# A nanobody against the exposed strands of CheW

The site on the chemotaxis protein CheW from Xanthomonas perforans poses a problem of mixed chemistry. Its strands put greasy isoleucines and valines beside charged arginine and glutamate, with acidic loops nearby. A binder has to cover the hydrocarbon without stranding charges or backbone groups away from water.

Target sequence: LDVMPGDADVAAQYLTFQLDGETFATSILGIREIIQYRAPTPVPSMPDCVRGVINLRGAVVPVVDLQSRLGRADSTIGKRSCIVIVASEQAQGTQVIGVLVDAVNAVIEQAEQDIEAA

Starting nanobody: QVQLVESGGGLVQAGGTLKLSCAASGSTFGINLMAWYRQAPGKQRELVASIWSSGIPVYADSVKGRFTISKDNAENTLYLRMNSLKPEDTAVYYCKANVFDYGTYTDYWGQGTQVTVSS

Computed backbone of the complex, before any changes:
């Protein structure tokens, strides 16, 4: 099971979002916040897909342009652009990152998103 | 600590409307997210709608266009207006508040309110 503490009875659900007119999905359980786009502060020496950092209530959070990370063109910022804040497990512990997307849509349930799909 | 009390549930005929309320009390400063979940008999609890501190609402696809989430910040009360109700909306509806406590996110849940939609 991929259930976080306190999430034992929650169905497997996914937030759908848009990148350049295409629909993608990610598990809602890892999402911490969804905020409207605000320009990140560029930081030298970060990978090209990292737009910079934002200050999220005192925490420094890197913002990844997911389209760029996938080897596509840089995202174009529009009215619906959002940063989806997710937890990322690293060797050094949990890291919170922002994922730039063109829009967030809805939450869907995967029928029988079950354990054997490991 | 945050306490959540749901109300507004009941029996309604298909096609009908209900408005659920969730009153938040206690240490409500720092609420990052409020949400409605539901659990039907024999099923897991599922997100119905959420509203983030940014003001962005997110809906389960199954209720999009029929349900509206809103929050009264002055009253610390979350609402769910449910229109065009269907029997498959029958469930116990739970309010959740997520509080950000300097580097840690904590979920608080209400006791639930029963919604029953009959044909």
């Amino acid at each position: 099971l991929d259930v976080m503490p306190g999430d034992a009875d929650v169905a497997a659900q996914y937030l759908t979002f848009q990148l350049d007119g295409e629909t993608f999905a990610t598990s809602i359980l890892g999402i911490r916040e969804i905020i409207q786009y605000r320009a990140p502060t560029p930081v030298p020496s970060m990978p090209d897909c990292v737009r910079g950092v934002i200050n999220l209530r005192g925490a420094v959070v890197p913002v990844v342009d997911l389209q760029s990370r996938l080897g596509r063109a840089d995202s174009t910022i529009g009215k619906r652009s959002c940063i989806v804040i997710v937890a990322s497990e690293q060797a050094q512990g949990t890291q919170v990152i922002g994922v730039l997307v063109d829009a967030v849509n809805a939450v869907i349930e995967q029928a029988e998103q079950d354990i054997e799909a490991a | 600590q945050v306490q959540l009390v749901e109300s507004g549930g009941g029996l309604v005929q298909a096609g009908g409307t209900l408005k659920l309320s969730c009153a938040a009390s206690g240490s409500t400063f720092g609420i990052n997210l409020m949400a409605w979940y539901r659990q039907a008999p024999g099923k897991q609890r599922e997100l119905v709608a959420s509203i983030w501190s940014s003001g962005i609402p997110v809906y389960a696809d199954s209720v999009k266009g029929r349900f509206t989430i809103s929050k009264d910040n002055a009253e610390n009360t979350l609402y769910l207006r449910m229109n065009s109700l269907k029997p498959e909306d029958t469930a116990v509806y739970y309010c959740k508040a997520n509080v950000f406590d300097y580097g840690t996110y904590t979920d608080y849940w209400g006791q639930g309110t029963q919604v029953t939609v009959s044909s």

All structures and binding effects here came from computation, and none from measurement. Numbering runs sequentially along each chain, without an antibody scheme. In each round a script mutated the template, the best nanobody so far, and the variant was compared with it.

## The CDR3 edge and the CDR2 face

Round 1 put tyrosine in place of Asp107 in CDR3, which was predicted to be very harmful. The aspartate had sat near the target's Asp7, so removing it might have eased a repulsion, yet the variant could not be placed reliably on CheW. The contacts did not explain why.

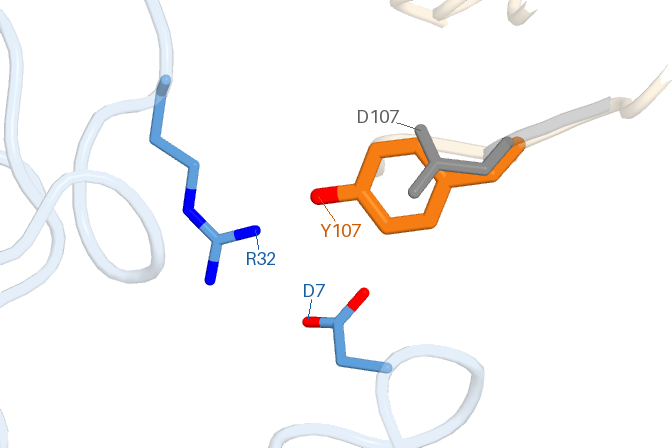
Tyrosine in place of Asp107, laid onto the earlier pose near CheW's Asp7 and Arg32, with the old side chain gray, the new one orange and target residues blue. These views use one predicted model apiece and draw its polar contacts as dashes; the text goes by what most predictions agree on, which may be fewer bonds.

Round 2 brought tyrosine in place of Trp52 and phenylalanine in place of Tyr59, both in CDR2, and computed binding went up. The smaller ring at 52 still covered CheW's Ile31 through Ile34, while Phe59 kept the backbone hydrogen bond to its Val107. Elsewhere, the binder's Asn32 gained a hydrogen bond to the target's Arg57, and CDR3 lost some contacts. Neither mutation could be credited alone; both entered the template.

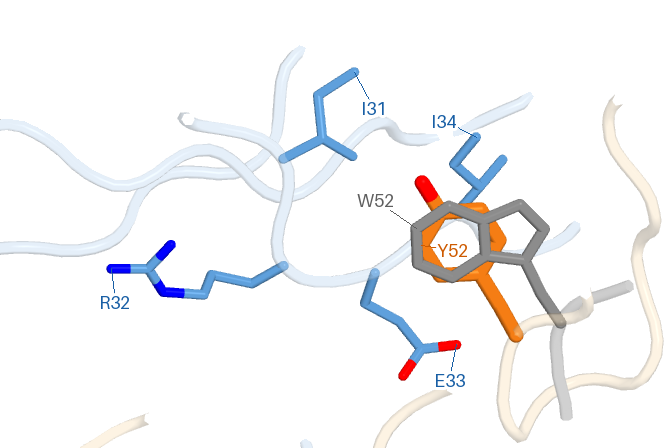
Tyrosine in place of Trp52, with CheW's Ile31 through Ile34.

## Around the target's Arg32 and neighboring strands

With methionine in place of both Leu33 in CDR1 and Asn98 in CDR3, round 3 scored above the template. Leu33 had only grazed CheW's Arg32, and Met33 had no lasting partner. Met98, however, lay against that arginine, a contact the asparagine had lacked. A flexible nonpolar chain plausibly suited arginine's hydrocarbon stem, although the pairing left this unproven. Both were carried forward.

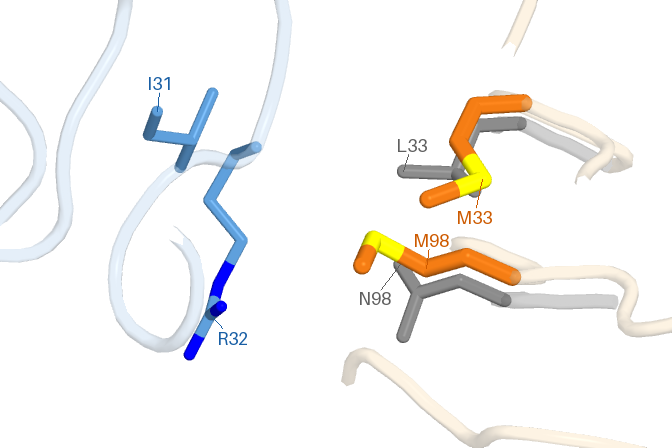
Methionines in place of Asn98 and Leu33, with CheW's Ile31 and Arg32.

Round 4 tried serine in place of Asn32 in CDR1 and tyrosine in place of Ile56 in CDR2, and computed binding went down. In this template, Asn32 hydrogen-bonded to the backbone of CheW's Arg32; the shorter serine merely rested against its Glu33. Tyr56 kept the target's Ile34 and reached its Val104, but gave up Ile35 and Gln36. Either loss could have mattered.

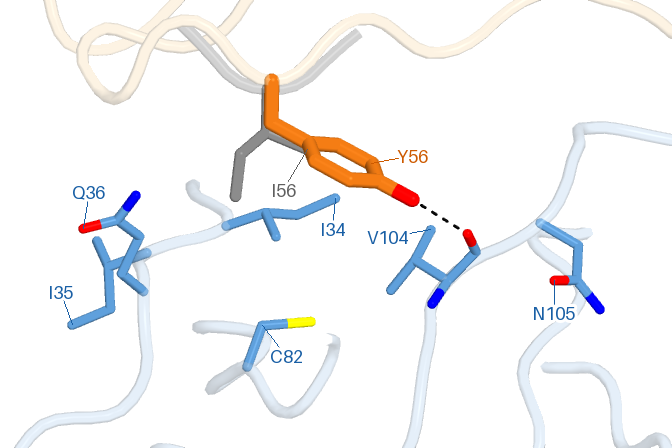
Tyrosine in place of Ile56, with CheW's Ile34 through Gln36 and Val104.

Phenylalanine in place of Asn32, alone in round 5, scored far below the template. No dependable complex emerged. The ring could not supply the amide's hydrogen bond to the target backbone, and may also have been too bulky.

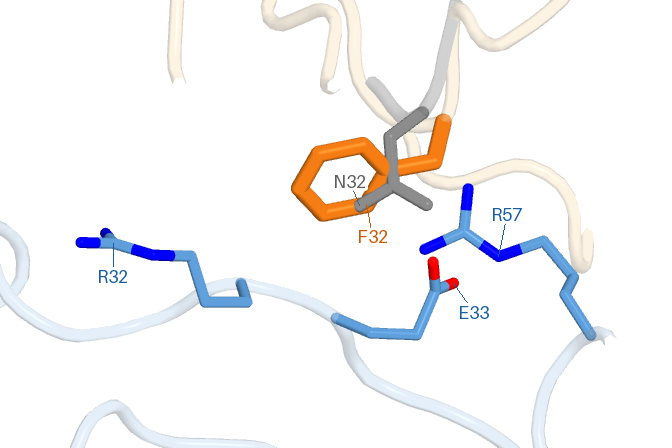
Phenylalanine in place of Asn32, laid onto the earlier pose beside CheW's Arg32, Glu33 and Arg57.

In round 6, tyrosine in place of Phe59 and glutamate in place of Met98 were predicted to be harmful. Glu98 formed a salt bridge with CheW's Arg32, but the nanobody bound in a different pose, with Tyr59 hydrogen-bonding to the target's Gln13 instead of Val107. The charge pair apparently did not make up for the rearrangement.

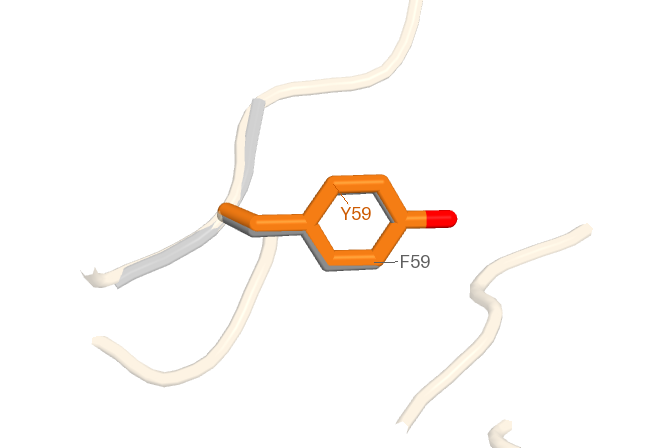
Tyrosine in place of Phe59, with the old binder laid onto the new pose.

Computed binding went down sharply in round 7, with methionine in place of Ile56 and proline in place of Met98. The new residues only brushed CheW's Ile34 and Arg32, respectively, where their predecessors had nestled, and the binder's Asn32 lost its hydrogen bond. Proline, which lacks a backbone NH, may also have distorted the base of CDR3.

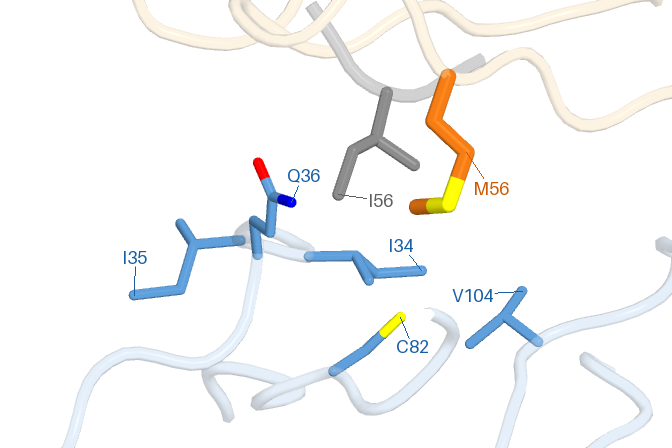
Methionine in place of Ile56, with CheW's Ile34 through Gln36 and Val104.

## CDR2 and the target's Arg57 loop

Round 8 combined leucine in place of Tyr52 with glutamine in place of Phe100 in CDR3, and scored far below the template. Gln100 stayed against CheW's Arg57 and added hydrogen bonds to it and to the neighboring Leu56 backbone. But Leu52 retained only Ile34 of the target stretch that tyrosine had covered, and the binder's Asn32 and Ser54 lost their bonds to that strand's backbone.

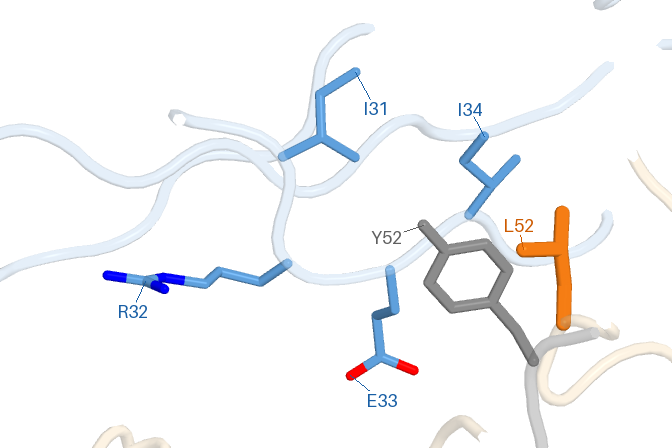
Leucine in place of Tyr52, with CheW's Ile31 through Ile34.

Serine in place of Ile56 and aspartate in place of Phe100 were predicted to be harmful in round 9. Asp100 made a salt bridge with the target's Arg57, while Ser56 lost isoleucine's hold on CheW's Ile34 through Gln36. An exposed ion pair was probably poor compensation for uncovering a greasy patch.

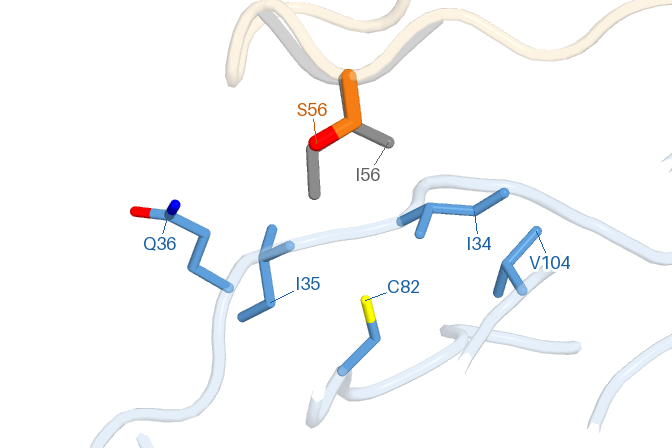
Serine in place of Ile56, with CheW's Ile34 through Gln36 and Val104.

For round 10, histidine in place of Tyr52 and tyrosine in place of Phe100 sent computed binding far down. The pose shifted, leaving His52 scarcely in reach of CheW's Arg32 and Tyr100 grazing its Ala59 instead of lying on Arg57. The smaller, more polar histidine ring may have covered the strand poorly.

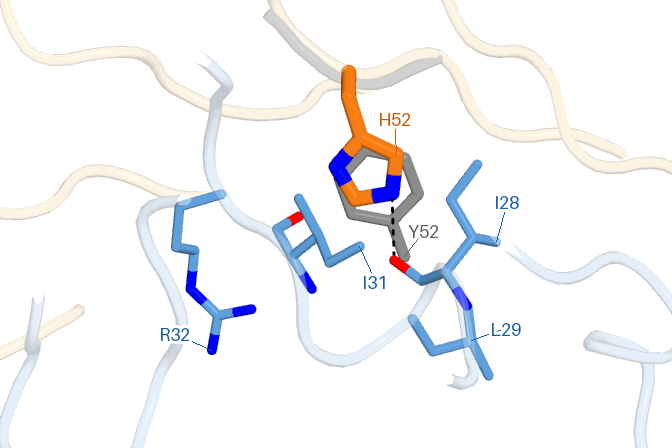
Histidine in place of Tyr52 near CheW's Ile28, Leu29, Ile31 and Arg32, with the old binder laid onto the new pose.

Round 11, with leucine in place of Asn32 and valine in place of Ile56, scored far below the template. The binding mode became uncertain, so no new contacts could be read. Leucine is close to asparagine in size but has no amide, which suggested that polarity mattered at 32, though valine may have shared the blame.

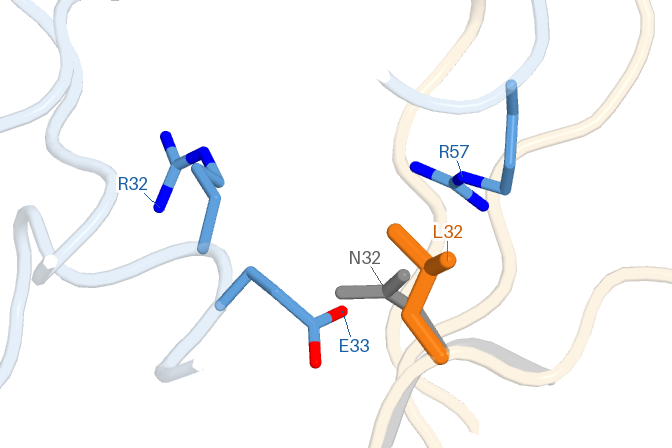
Leucine in place of Asn32, laid onto the earlier pose beside CheW's Arg32, Glu33 and Arg57.

In round 12, asparagine in place of Ser53 and glycine in place of Ser54, both in CDR2, were predicted to be very harmful. Ser53 had hydrogen-bonded to CheW's Glu33, and Ser54 to the backbone of its Ile34. Neither replacement held a partner, and the pose moved, suggesting that the small hydroxyls had helped position the loop.

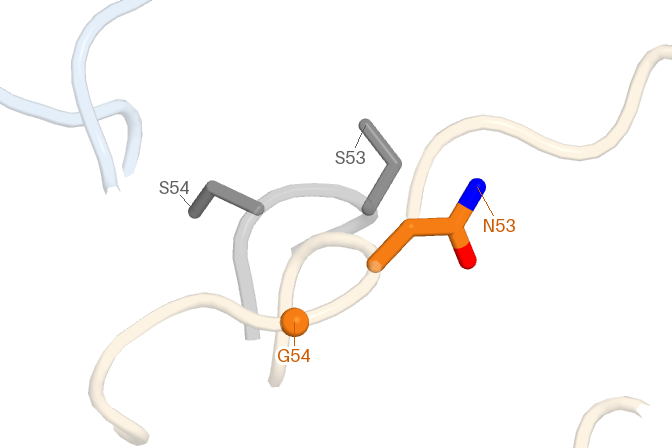
Asparagine and glycine in place of Ser53 and Ser54, with the old binder laid onto the new pose.

Round 13 tested leucine in place of Tyr52 by itself, and computed binding went down steeply. A trustworthy pose was no longer found. Leucine alone could thus account for a loss like that in round 8, probably because a compact aliphatic group could not span the strand as a broad ring did.

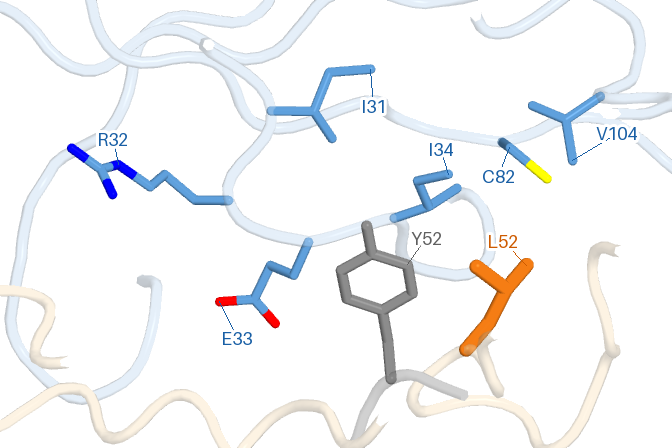
Leucine in place of Tyr52, with CheW's Ile31 through Ile34, Cys82 and Val104.

## CDR1 and the flank of CDR2

Glutamine in place of Gly30 in CDR1 was predicted to be harmless in round 14, scoring about level with the template. Neither residue had a regular partner on CheW, consistent with a spot outside the interface. The template kept glycine.

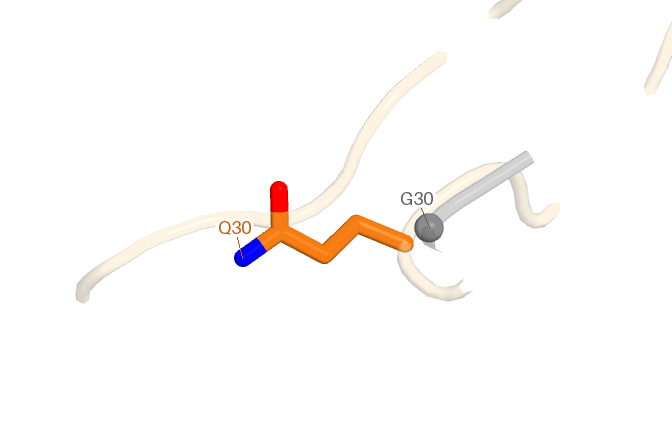
Glutamine in place of Gly30.

Round 15 paired alanine in place of Gly30 with valine in place of Ile56, and scored below the template. Ala30 made only a glancing contact with CheW's Arg57. Valine, a carbon short of isoleucine, kept the target's Ile34 but lost Ile35 and Gln36, making it the likelier cause.

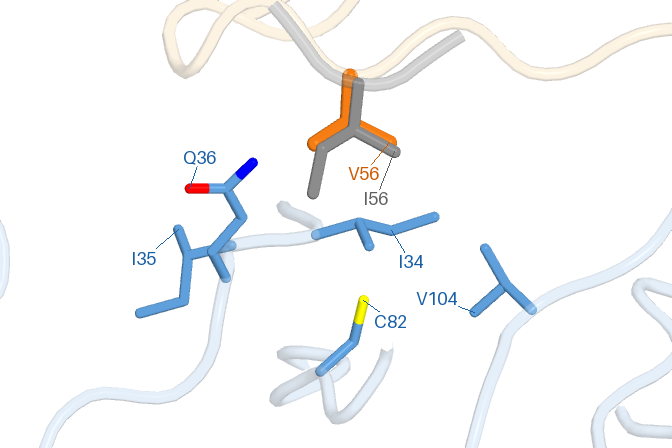
Valine in place of Ile56, with CheW's Ile34 through Gln36 and Val104.

Leucine in place of Asn32 and lysine in place of Tyr52 drove computed binding far down in round 16. The nanobody found no convincing position. Lysine might have paired with CheW's Glu33, but the variant lacked both the ring and the amide that had held that strand.

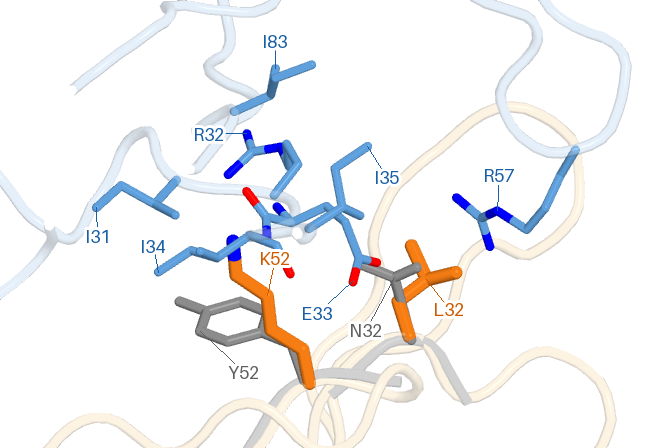
Lysine and leucine in place of Tyr52 and Asn32, laid onto the earlier pose near CheW's Ile31 through Ile35 and Arg57.

Round 17 put isoleucine in place of Pro57 in CDR2, and this was predicted to be helpful. Neither residue made steady contact with CheW, so the effect was presumably indirect, perhaps through a less constrained backbone. The binder's Val58 settled onto the target's Ala106 and its Tyr105 regained Glu33, while Tyr52 let go of Ile31. Isoleucine joined the template.

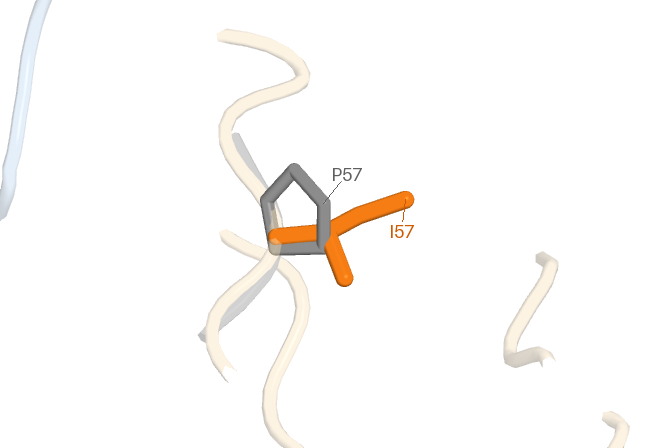
Isoleucine in place of Pro57.

With threonine in place of Ile56 and tryptophan in place of Phe100, round 18 scored below the template. Thr56 added a hydrogen bond to the backbone of CheW's Ile34 but lost its Ile35 and Gln36. Trp100 lay on the target's Arg57 as phenylalanine had, so the larger ring brought no new partner.

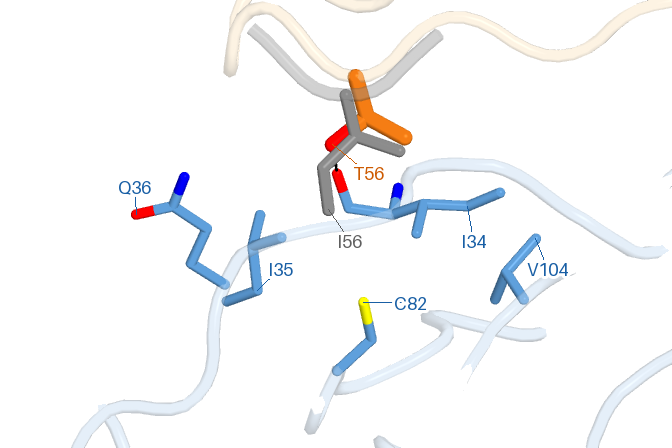
Threonine in place of Ile56, with CheW's Ile34 through Gln36 and Val104.

## What CheW asks of a binder

The best design came from round 17 and carried Met33, Tyr52, Ile57, Phe59 and Met98. It scored far above the starting nanobody, with a confidently predicted interface.

Its sequence: QVQLVESGGGLVQAGGTLKLSCAASGSTFGINMMAWYRQAPGKQRELVASIYSSGIIVFADSVKGRFTISKDNAENTLYLRMNSLKPEDTAVYYCKAMVFDYGTYTDYWGQGTQVTVSS

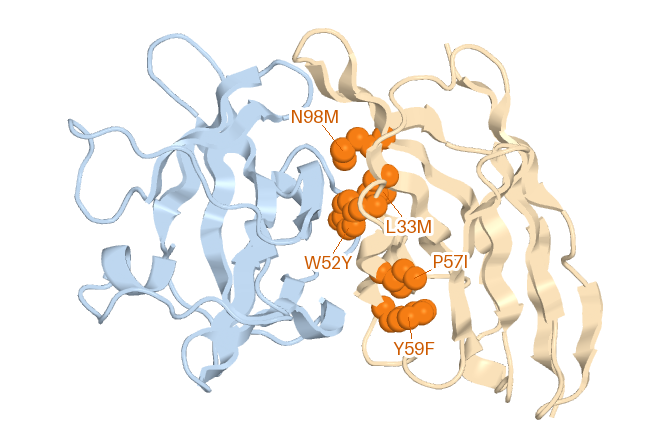
The whole final complex, with CheW pale blue, the nanobody pale orange and side chains that differ from the start as orange spheres.

The predictions favored close coverage of CheW's strand from Arg32 to Gln36. On the binder, that meant a broad aromatic ring at 52, the asparagine amide at 32, small hydroxyls at 53 and 54, and isoleucine at 56. Every replacement at 56 lost reach along the strand, though none was tested alone. Nonpolar Met98 and Phe100 lay against the target's Arg32 and Arg57, and Tyr105 hydrogen-bonded to its Glu33.

Backbone pairing supported the rest of the modelled interface, joining the binder's Arg45 to CheW's Asp9 and Ala11, and the binder's Phe59 and Asp61 to CheW's Val107. Just outside the contact surface, binder position 57 favored isoleucine over proline, and position 30 tolerated glutamine.

The predictions argued against hydrophobic residues at binder position 32, leucine at 52 and tyrosine in place of Asp107. They also discouraged trading packing for polar contacts: variants that gained a salt bridge to either target arginine still scored lower, although each carried a second mutation.